# Designing a nanobody against a Clostridium transglycosylase

The target is a transglycosylase from Clostridium, possibly a single domain of it: MKVYCDKCNKEFEINLLVEKVKGDVRRVYFKCPGCNTKYTSYYLNNKIEQRQLKMQKLMSNSAKLYVGSEKYLKNIEKLKNLTEENRVDMKRLKEMFGE

The starting nanobody, numbered sequentially along its chain: QVQLVESGGGLVQAGGSLRLSCAASESIDLFFAVGWFRQAPGPEREFVATIDIVFDNRYYRNSVKGRFTISRDNAKNTVYLQMNNMKPEDTAVYYCAAGFSLGDAYTDEFDYWGQGTQVTVSS

The two are predicted to dock like this:
Amino acid sequence: MKVYCDKCNKEFEINLLVEKVKGDVRRVYFKCPGCNTKYTSYYLNNKIEQRQLKMQKLMSNSAKLYVGSEKYLKNIEKLKNLTEENRVDMKRLKEMFGE
Amino acid sequence: QVQLVESGGGLVQAGGSLRLSCAASESIDLFFAVGWFRQAPGPEREFVATIDIVFDNRYYRNSVKGRFTISRDNAKNTVYLQMNNMKPEDTAVYYCAAGFSLGDAYTDEFDYWGQGTQVTVSS
């Protein structure tokens, strides 16, 4: 994915990098190779990553179900709840550790 | 299963405008990232635009920046690509994609893809 730097106007391919912040919190970011400006994309912790795996499994399992069936509706509801939990946690981590 | 359906493609003259729609079978808030990609004959599918659903950050391929705008309407479960000042090199099949990771907004590795809609720009 090619973007360009809003500081030096260099075009470059995004390469995501990961660094530890505190405890299990990690920062995902990329840099402009021209001016070395750092762009923070998002924050993760182990709980967020575990929910992402569960969400992927729920979506895969839901593809095998009849739309509107009781099990399908239960899976979609679980998926919505996990998505909201991760959204809240990602925003909290950005608040705590962001610029 | 969750489905993505693109619409709004067609034939347009150079300098013209089109708006593509990506309708999701579930709420857009189910995803963390939605993007538009395109494929012309020959080369691989190329990135056009993405939106991060959590923070509303938007990213554009350099050649479309200032001409194309990605947006969303949560009430309609739809993401849009407004394409203005279109050029013949914009001719391609346009695909909508969605994913459960914000990392998807920065890569080409989306989990779910639509069937595509043809856009043709004539001189």

All structures and binding effects described here are computational predictions, not measurements.

## 1. What does phenylalanine 55 to tyrosine do?

The calculation favors this variant over the starting design. In the binder's CDR2, Phe55 lies against the target's helical Met90, Lys91 and Lys94. Tyrosine keeps those contacts, reaches target Tyr42 and hydrogen bonds to the backbone of Tyr43 and Met90. The added hydroxyl probably helps by anchoring a ring that already fits. This variant becomes the reference, the design that new variants are built on and compared with.

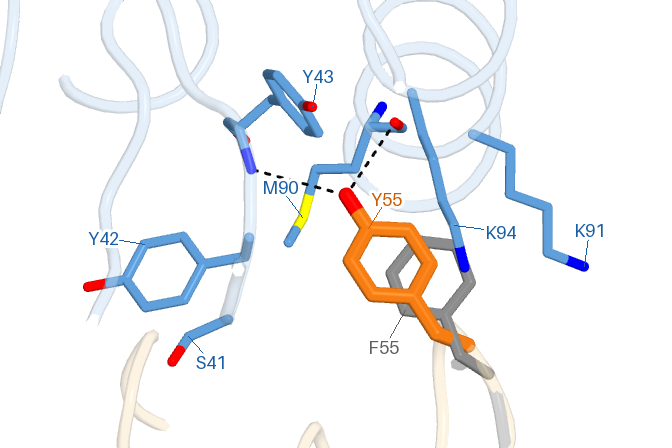
Phenylalanine 55 to tyrosine near target Tyr42, Tyr43 and Met90, with the old side chain gray, the new one orange and target residues blue. Only one of the repeated predictions is pictured each time, with dashes for its possible hydrogen bonds; the text goes by what most predictions agree on, which may be fewer bonds.

## 2. What about valine 54 to aspartate, with tyrosine 55 to phenylalanine?

This variant is expected to be a much weaker binder, and no reliable complex emerges. In the reference, CDR2's Val54 rests on target Arg87 and Met90. Phenylalanine at 55 lacks the hydroxyl but works in the starting design, so suspicion falls on placing a charge against the nonpolar Met90. The reference stays.

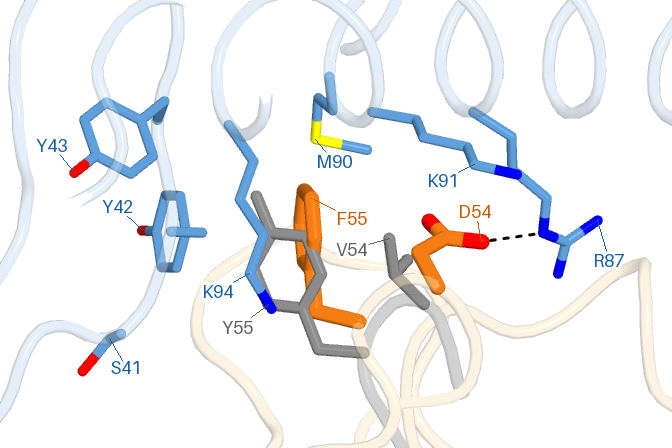
Valine 54 to aspartate and tyrosine 55 to phenylalanine, near target Arg87 and Met90.

## 3. How do tyrosine 55 to arginine, phenylalanine 100 to glycine and glycine 103 to asparagine fare?

The calculation strongly disfavors them, finding no dependable placement. Arginine brings positive charge to a site beside target Lys91 and Lys94. In CDR3, glycine removes the ring covering target Met55 and Met59, while Gly103 only grazes target Tyr42. The lost rings are plausible causes, but their effects cannot be separated.

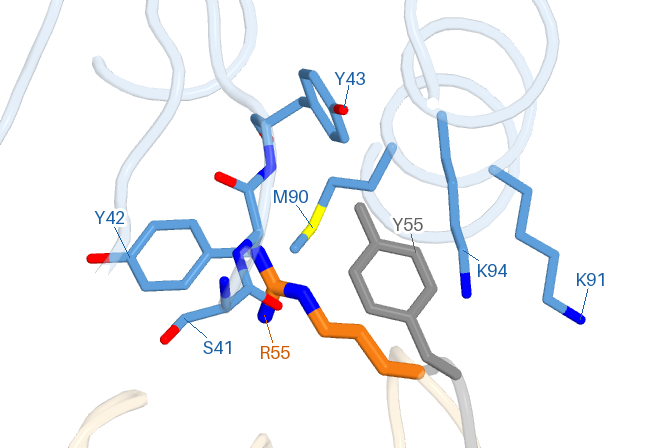
Tyrosine 55 to arginine, laid onto the reference pose near target Met90, Lys91 and Lys94.

## 4. What follows from aspartate 29 to tryptophan, leucine 30 to glutamine and tyrosine 55 to glutamine?

Predicted binding is far weaker, and the binder's position becomes uncertain. In the reference's CDR1, Asp29 meets target Arg87, and Leu30 lies on target Leu79 and Lys80. The variant removes an acid beside an arginine and makes two packing residues polar, any of which could be costly.

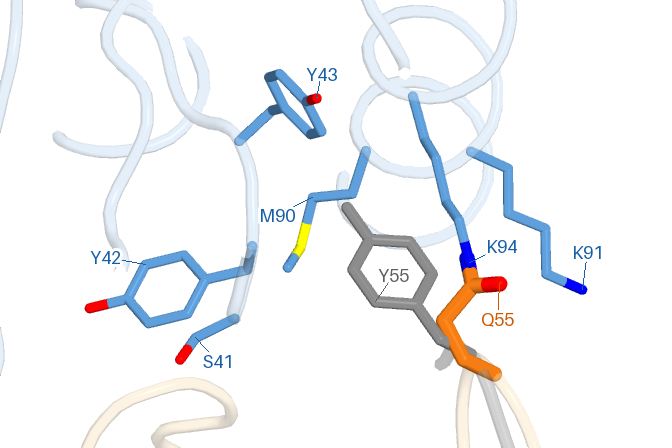
Tyrosine 55 to glutamine, laid onto the reference pose near target Tyr42 and Met90.

## 5. What happens with tyrosine 55 to valine, phenylalanine 100 to tyrosine and tyrosine 112 to phenylalanine?

The variant is disfavored by the calculation and set aside. Val55 only brushes target Ser41 and Lys94, losing tyrosine's packing and hydrogen bonds. Binder Tyr100 trades target Met55 for Gln56, and both it and Phe112 still touch Met59. The short valine is the likeliest cause, though it is not tested alone.

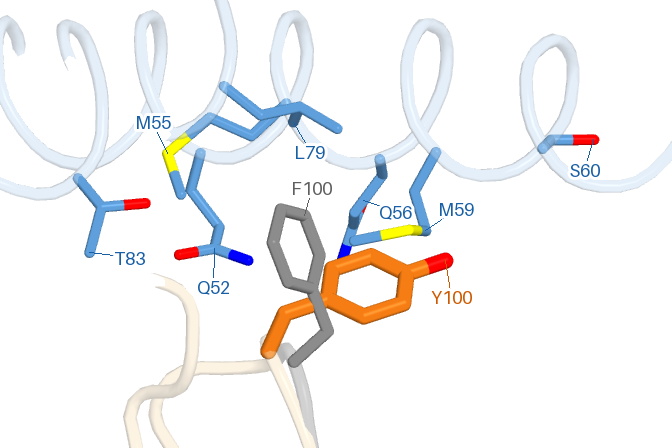
Phenylalanine 100 to tyrosine, near target Gln52, Met55, Gln56 and Met59.

## 6. What comes of phenylalanine 31 to tyrosine, aspartate 52 to tyrosine and tyrosine 59 to phenylalanine?

The calculation is indifferent, so the reference stands. Neither ring at CDR1 position 31 makes a lasting contact. In CDR2, residue 52 goes from skimming target Ser41 to skimming Met1, and ring 59 moves from target Met1 to Val3 and Phe30. Trading one nonpolar contact for another may simply break even.

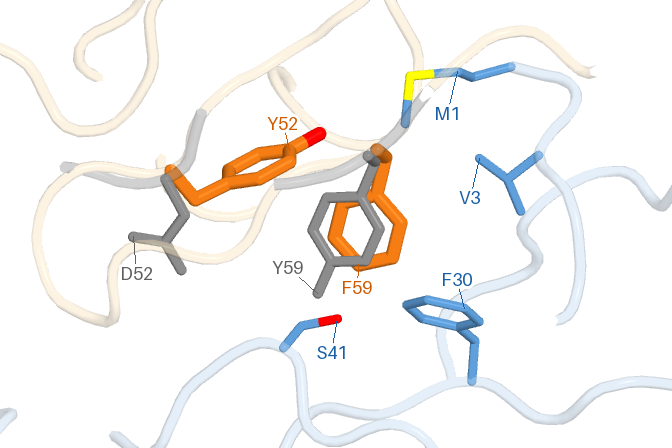
Tyrosine 59 to phenylalanine and aspartate 52 to tyrosine, near target Met1, Val3, Phe30 and Ser41.

## 7. What does tyrosine 112 to leucine change?

This variant is expected to be a stronger binder and becomes the reference. Tyr112, in CDR3, touches target Met59, whereas leucine has no persistent partner. Elsewhere, binder Asp108 gains a hydrogen bond to the backbone of target Met1, while Glu26 loses its bond to target Tyr72 and Tyr55 leaves target Lys91. These contacts do not clearly explain the gain.

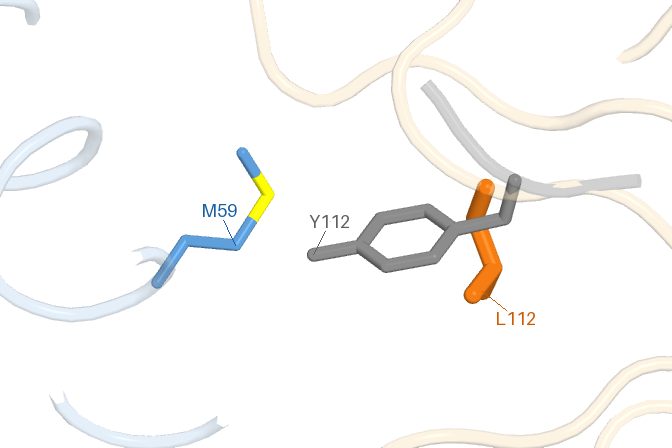
Tyrosine 112 to leucine, with target Met59.

## 8. How does the binder take aspartate 29 to threonine, tyrosine 55 to lysine and tyrosine 106 to tryptophan?

The combination is heavily disfavored by the calculation, with no credible binding pose. Threonine cannot keep Asp29's salt bridge to target Arg87, and lysine replaces the ring at 55 with a charged chain. CDR3's Tyr106 nestles against target Ile14, Leu16 and Phe30 and hydrogen bonds to the Ser41 backbone, a site where tryptophan may be too bulky. No single substitution can be blamed.

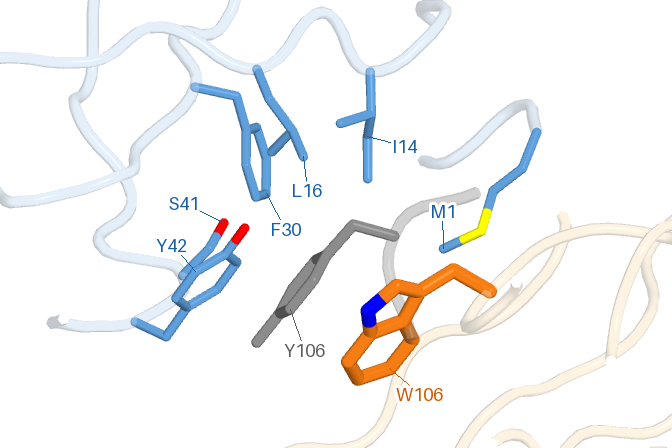
Tyrosine 106 to tryptophan, laid onto the reference pose near target Ile14, Leu16, Phe30 and Ser41.

## 9. What about leucine 30 to serine, with tyrosine 55 to tryptophan?

Much weaker binding is expected, and the model cannot place the binder with confidence. Serine is probably too small and polar to cover target Leu79 and Lys80. Tryptophan remains aromatic, but is larger and lacks the hydroxyl that suits the site between target Tyr42 and Met90. Either could be responsible, and neither is kept.

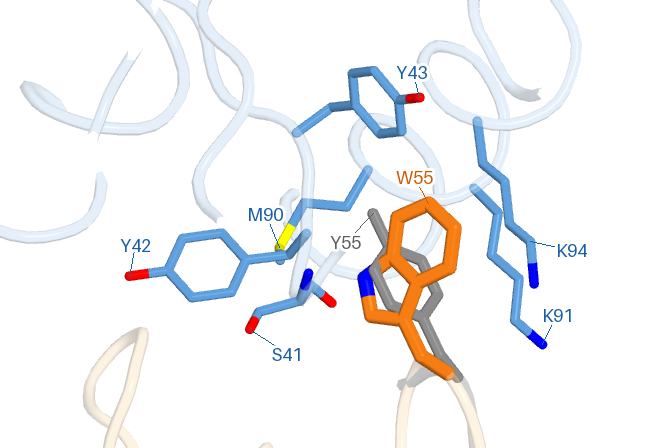
Tyrosine 55 to tryptophan, near target Tyr42, Tyr43, Met90 and Lys94.

## 10. Does leucine 102 to threonine make a difference?

Predicted binding is about the same, and leucine stays. In CDR3, Leu102 contacts target Tyr42, Gln52 and Met90. Threonine keeps Met90 and makes a backbone hydrogen bond to Gln52, perhaps offsetting the lost packing.

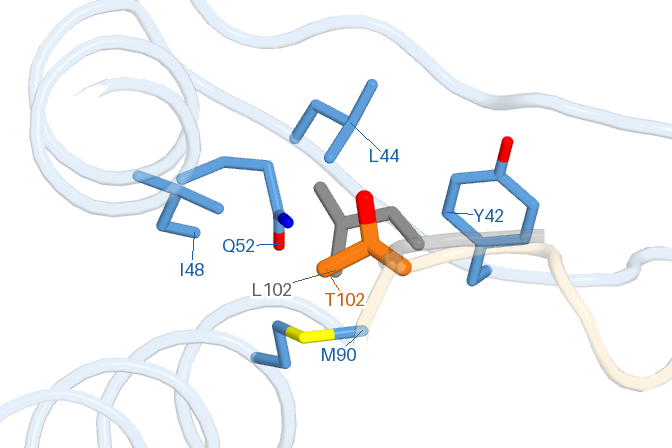
Leucine 102 to threonine, near target Tyr42, Gln52 and Met90.

## 11. What is the effect of aspartate 108 to glutamine?

The calculation has no real preference, so the reference holds. Glutamine at this CDR3 position still touches target Met1 but drops the hydrogen bond to its backbone, and binder Tyr106 slips off target Ile14. Neither that bond nor the negative charge appears essential.

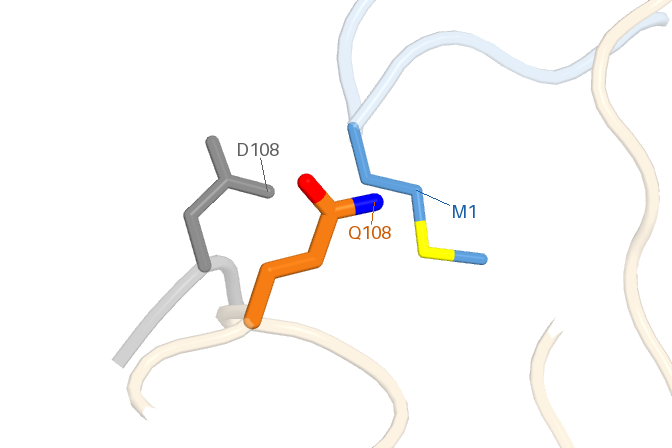
Aspartate 108 to glutamine, beside target Met1.

## 12. How do isoleucine 53 to threonine, phenylalanine 100 to leucine and glycine 103 to arginine work out?

The calculation favors the trio, which becomes the reference. In CDR2, Ile53 has no steady partner, but threonine hydrogen bonds to target Arg87, including through its backbone. Leu100 gives up a backbone bond to target Gln52 and extends its packing from Met59 to Met55 and Gln56. Arg103 only grazes target Leu16 and Tyr42.

Binder Glu26 also regains target Tyr72, while the salt bridges from Glu26 to target Lys80 and from Asp29 to target Arg87 disappear. The new hydrogen bonds and broader helix packing may outweigh these losses, but the credit belongs to the set.

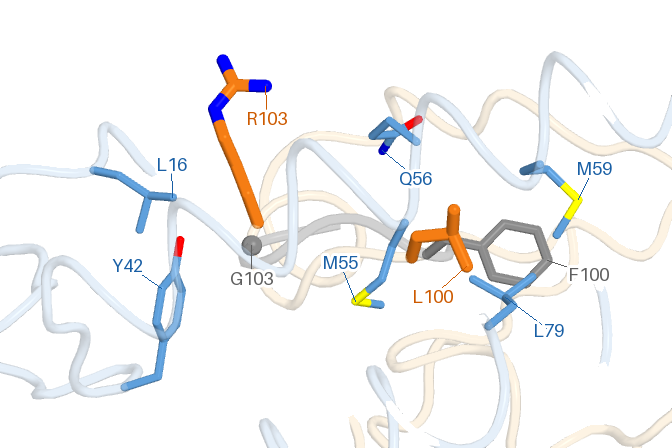
Phenylalanine 100 to leucine and glycine 103 to arginine, near target Met55, Gln56, Met59, Leu16 and Tyr42.

## 13. What does leucine 30 to isoleucine do?

Expected binding hardly moves, and the substitution is not adopted. Isoleucine preserves the packing on target Leu79 and Lys80 and the backbone hydrogen bond to Thr83. The site seems to accept either branched hydrophobic shape.

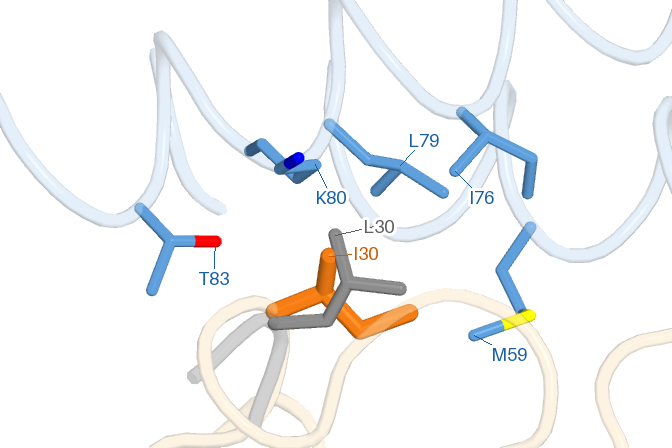
Leucine 30 to isoleucine, near target Leu79, Lys80 and Thr83.

## 14. And threonine 107 to serine?

The calculation rates it level with the reference, which stays. Thr107, in CDR3, skims target Leu16, while serine skims Met1. Elsewhere, binder Tyr55 gains packing on target Met90, and Asp108 nears the like-charged target Glu13. So marginal a position probably has little need of its methyl group.

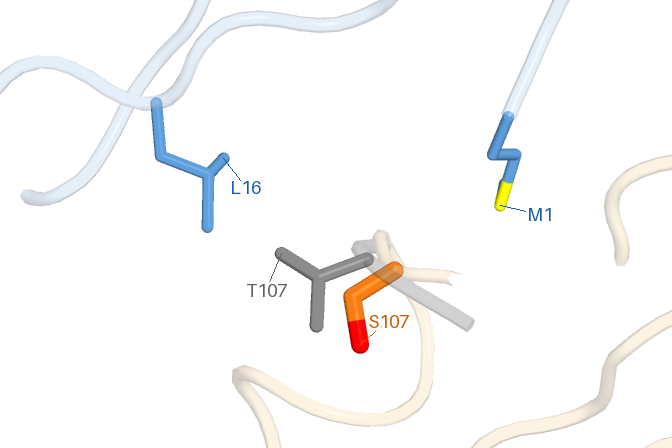
Threonine 107 to serine, near target Met1 and Leu16.

## 15. What happens with leucine 30 to isoleucine plus phenylalanine 32 to leucine?

The pair is expected to make a stronger binder and becomes the reference. Ile30 keeps leucine's contacts. In CDR1, Phe32 touches target Met55, Thr83, Asn86, Arg87 and Met90, while Leu32 retains only Thr83 and Met90. Meanwhile, binder Phe31 gains a backbone hydrogen bond to target Arg87, Ser27 meets target Lys80, and Tyr55 packs on target Met90.

Since Ile30 alone is neutral, Leu32 probably drives the gain, at least alongside Ile30. A smaller side chain may let the loop settle better against the helix.

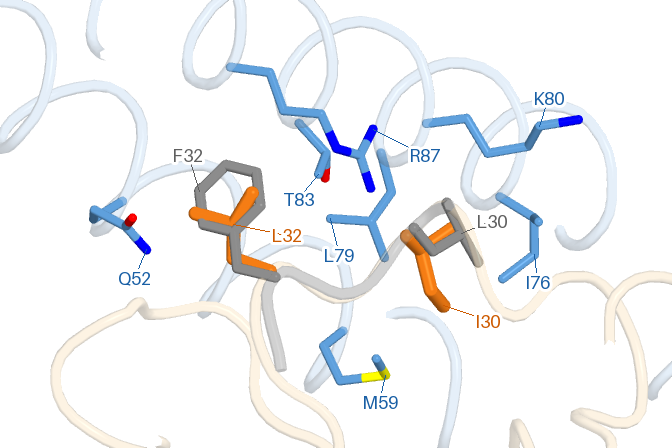
Phenylalanine 32 to leucine and leucine 30 to isoleucine, near target Leu79, Lys80, Thr83 and Arg87.

## 16. What does arginine 103 to tyrosine bring?

Predicted binding is essentially unchanged, so arginine remains. Where Arg103 lightly touches target Leu16 and Tyr42, tyrosine rests on Leu16 and makes a backbone hydrogen bond to Tyr42. Added contact evidently does not guarantee a better prediction.

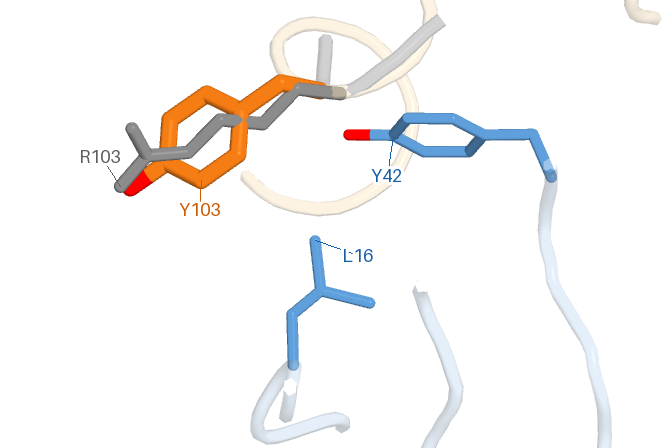
Arginine 103 to tyrosine, near target Leu16 and Tyr42.

## What does this target want from a binder?

Variant 15 is the best overall, with a confidently modelled interface, and is expected to be a far stronger binder than the start. It carries Ile30, Leu32, Thr53, Tyr55, Leu100, Arg103 and Leu112.

Its sequence: QVQLVESGGGLVQAGGSLRLSCAASESIDIFLAVGWFRQAPGPEREFVATIDTVYDNRYYRNSVKGRFTISRDNAKNTVYLQMNNMKPEDTAVYYCAAGLSLRDAYTDEFDLWGQGTQVTVSS

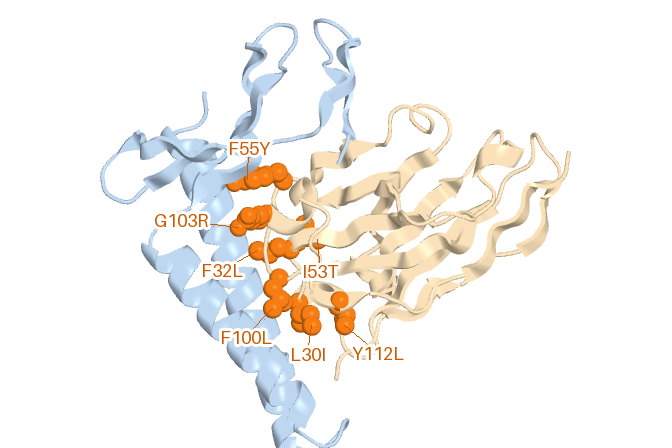
The final complex, with the target pale blue, the binder pale orange and side chains that differ from the start as orange spheres.

The predictions favor tyrosine at binder position 55, bridging the target's strand at Tyr42 and its helix at Met90 with packing and hydrogen bonding. On the helices they favor moderately sized hydrophobic side chains: leucine or isoleucine at 30 against Leu79, leucine at 32 against Thr83 and Met90, valine at 54 against Met90, and leucine at 100 against Met55 and Met59.

The favored design also hydrogen bonds to target Arg87 through Thr53 and the CDR1 backbone, and keeps Tyr106 against target Ile14, Leu16 and Phe30. Binder positions 102, 103, 107 and 108 tolerate some change, and leucine is preferred to tyrosine at 112.

The calculations argue against replacing Tyr55, putting a charge at 54, making 30 polar or stripping the side chain from 100, although each of these warnings rests largely on variants with several substitutions.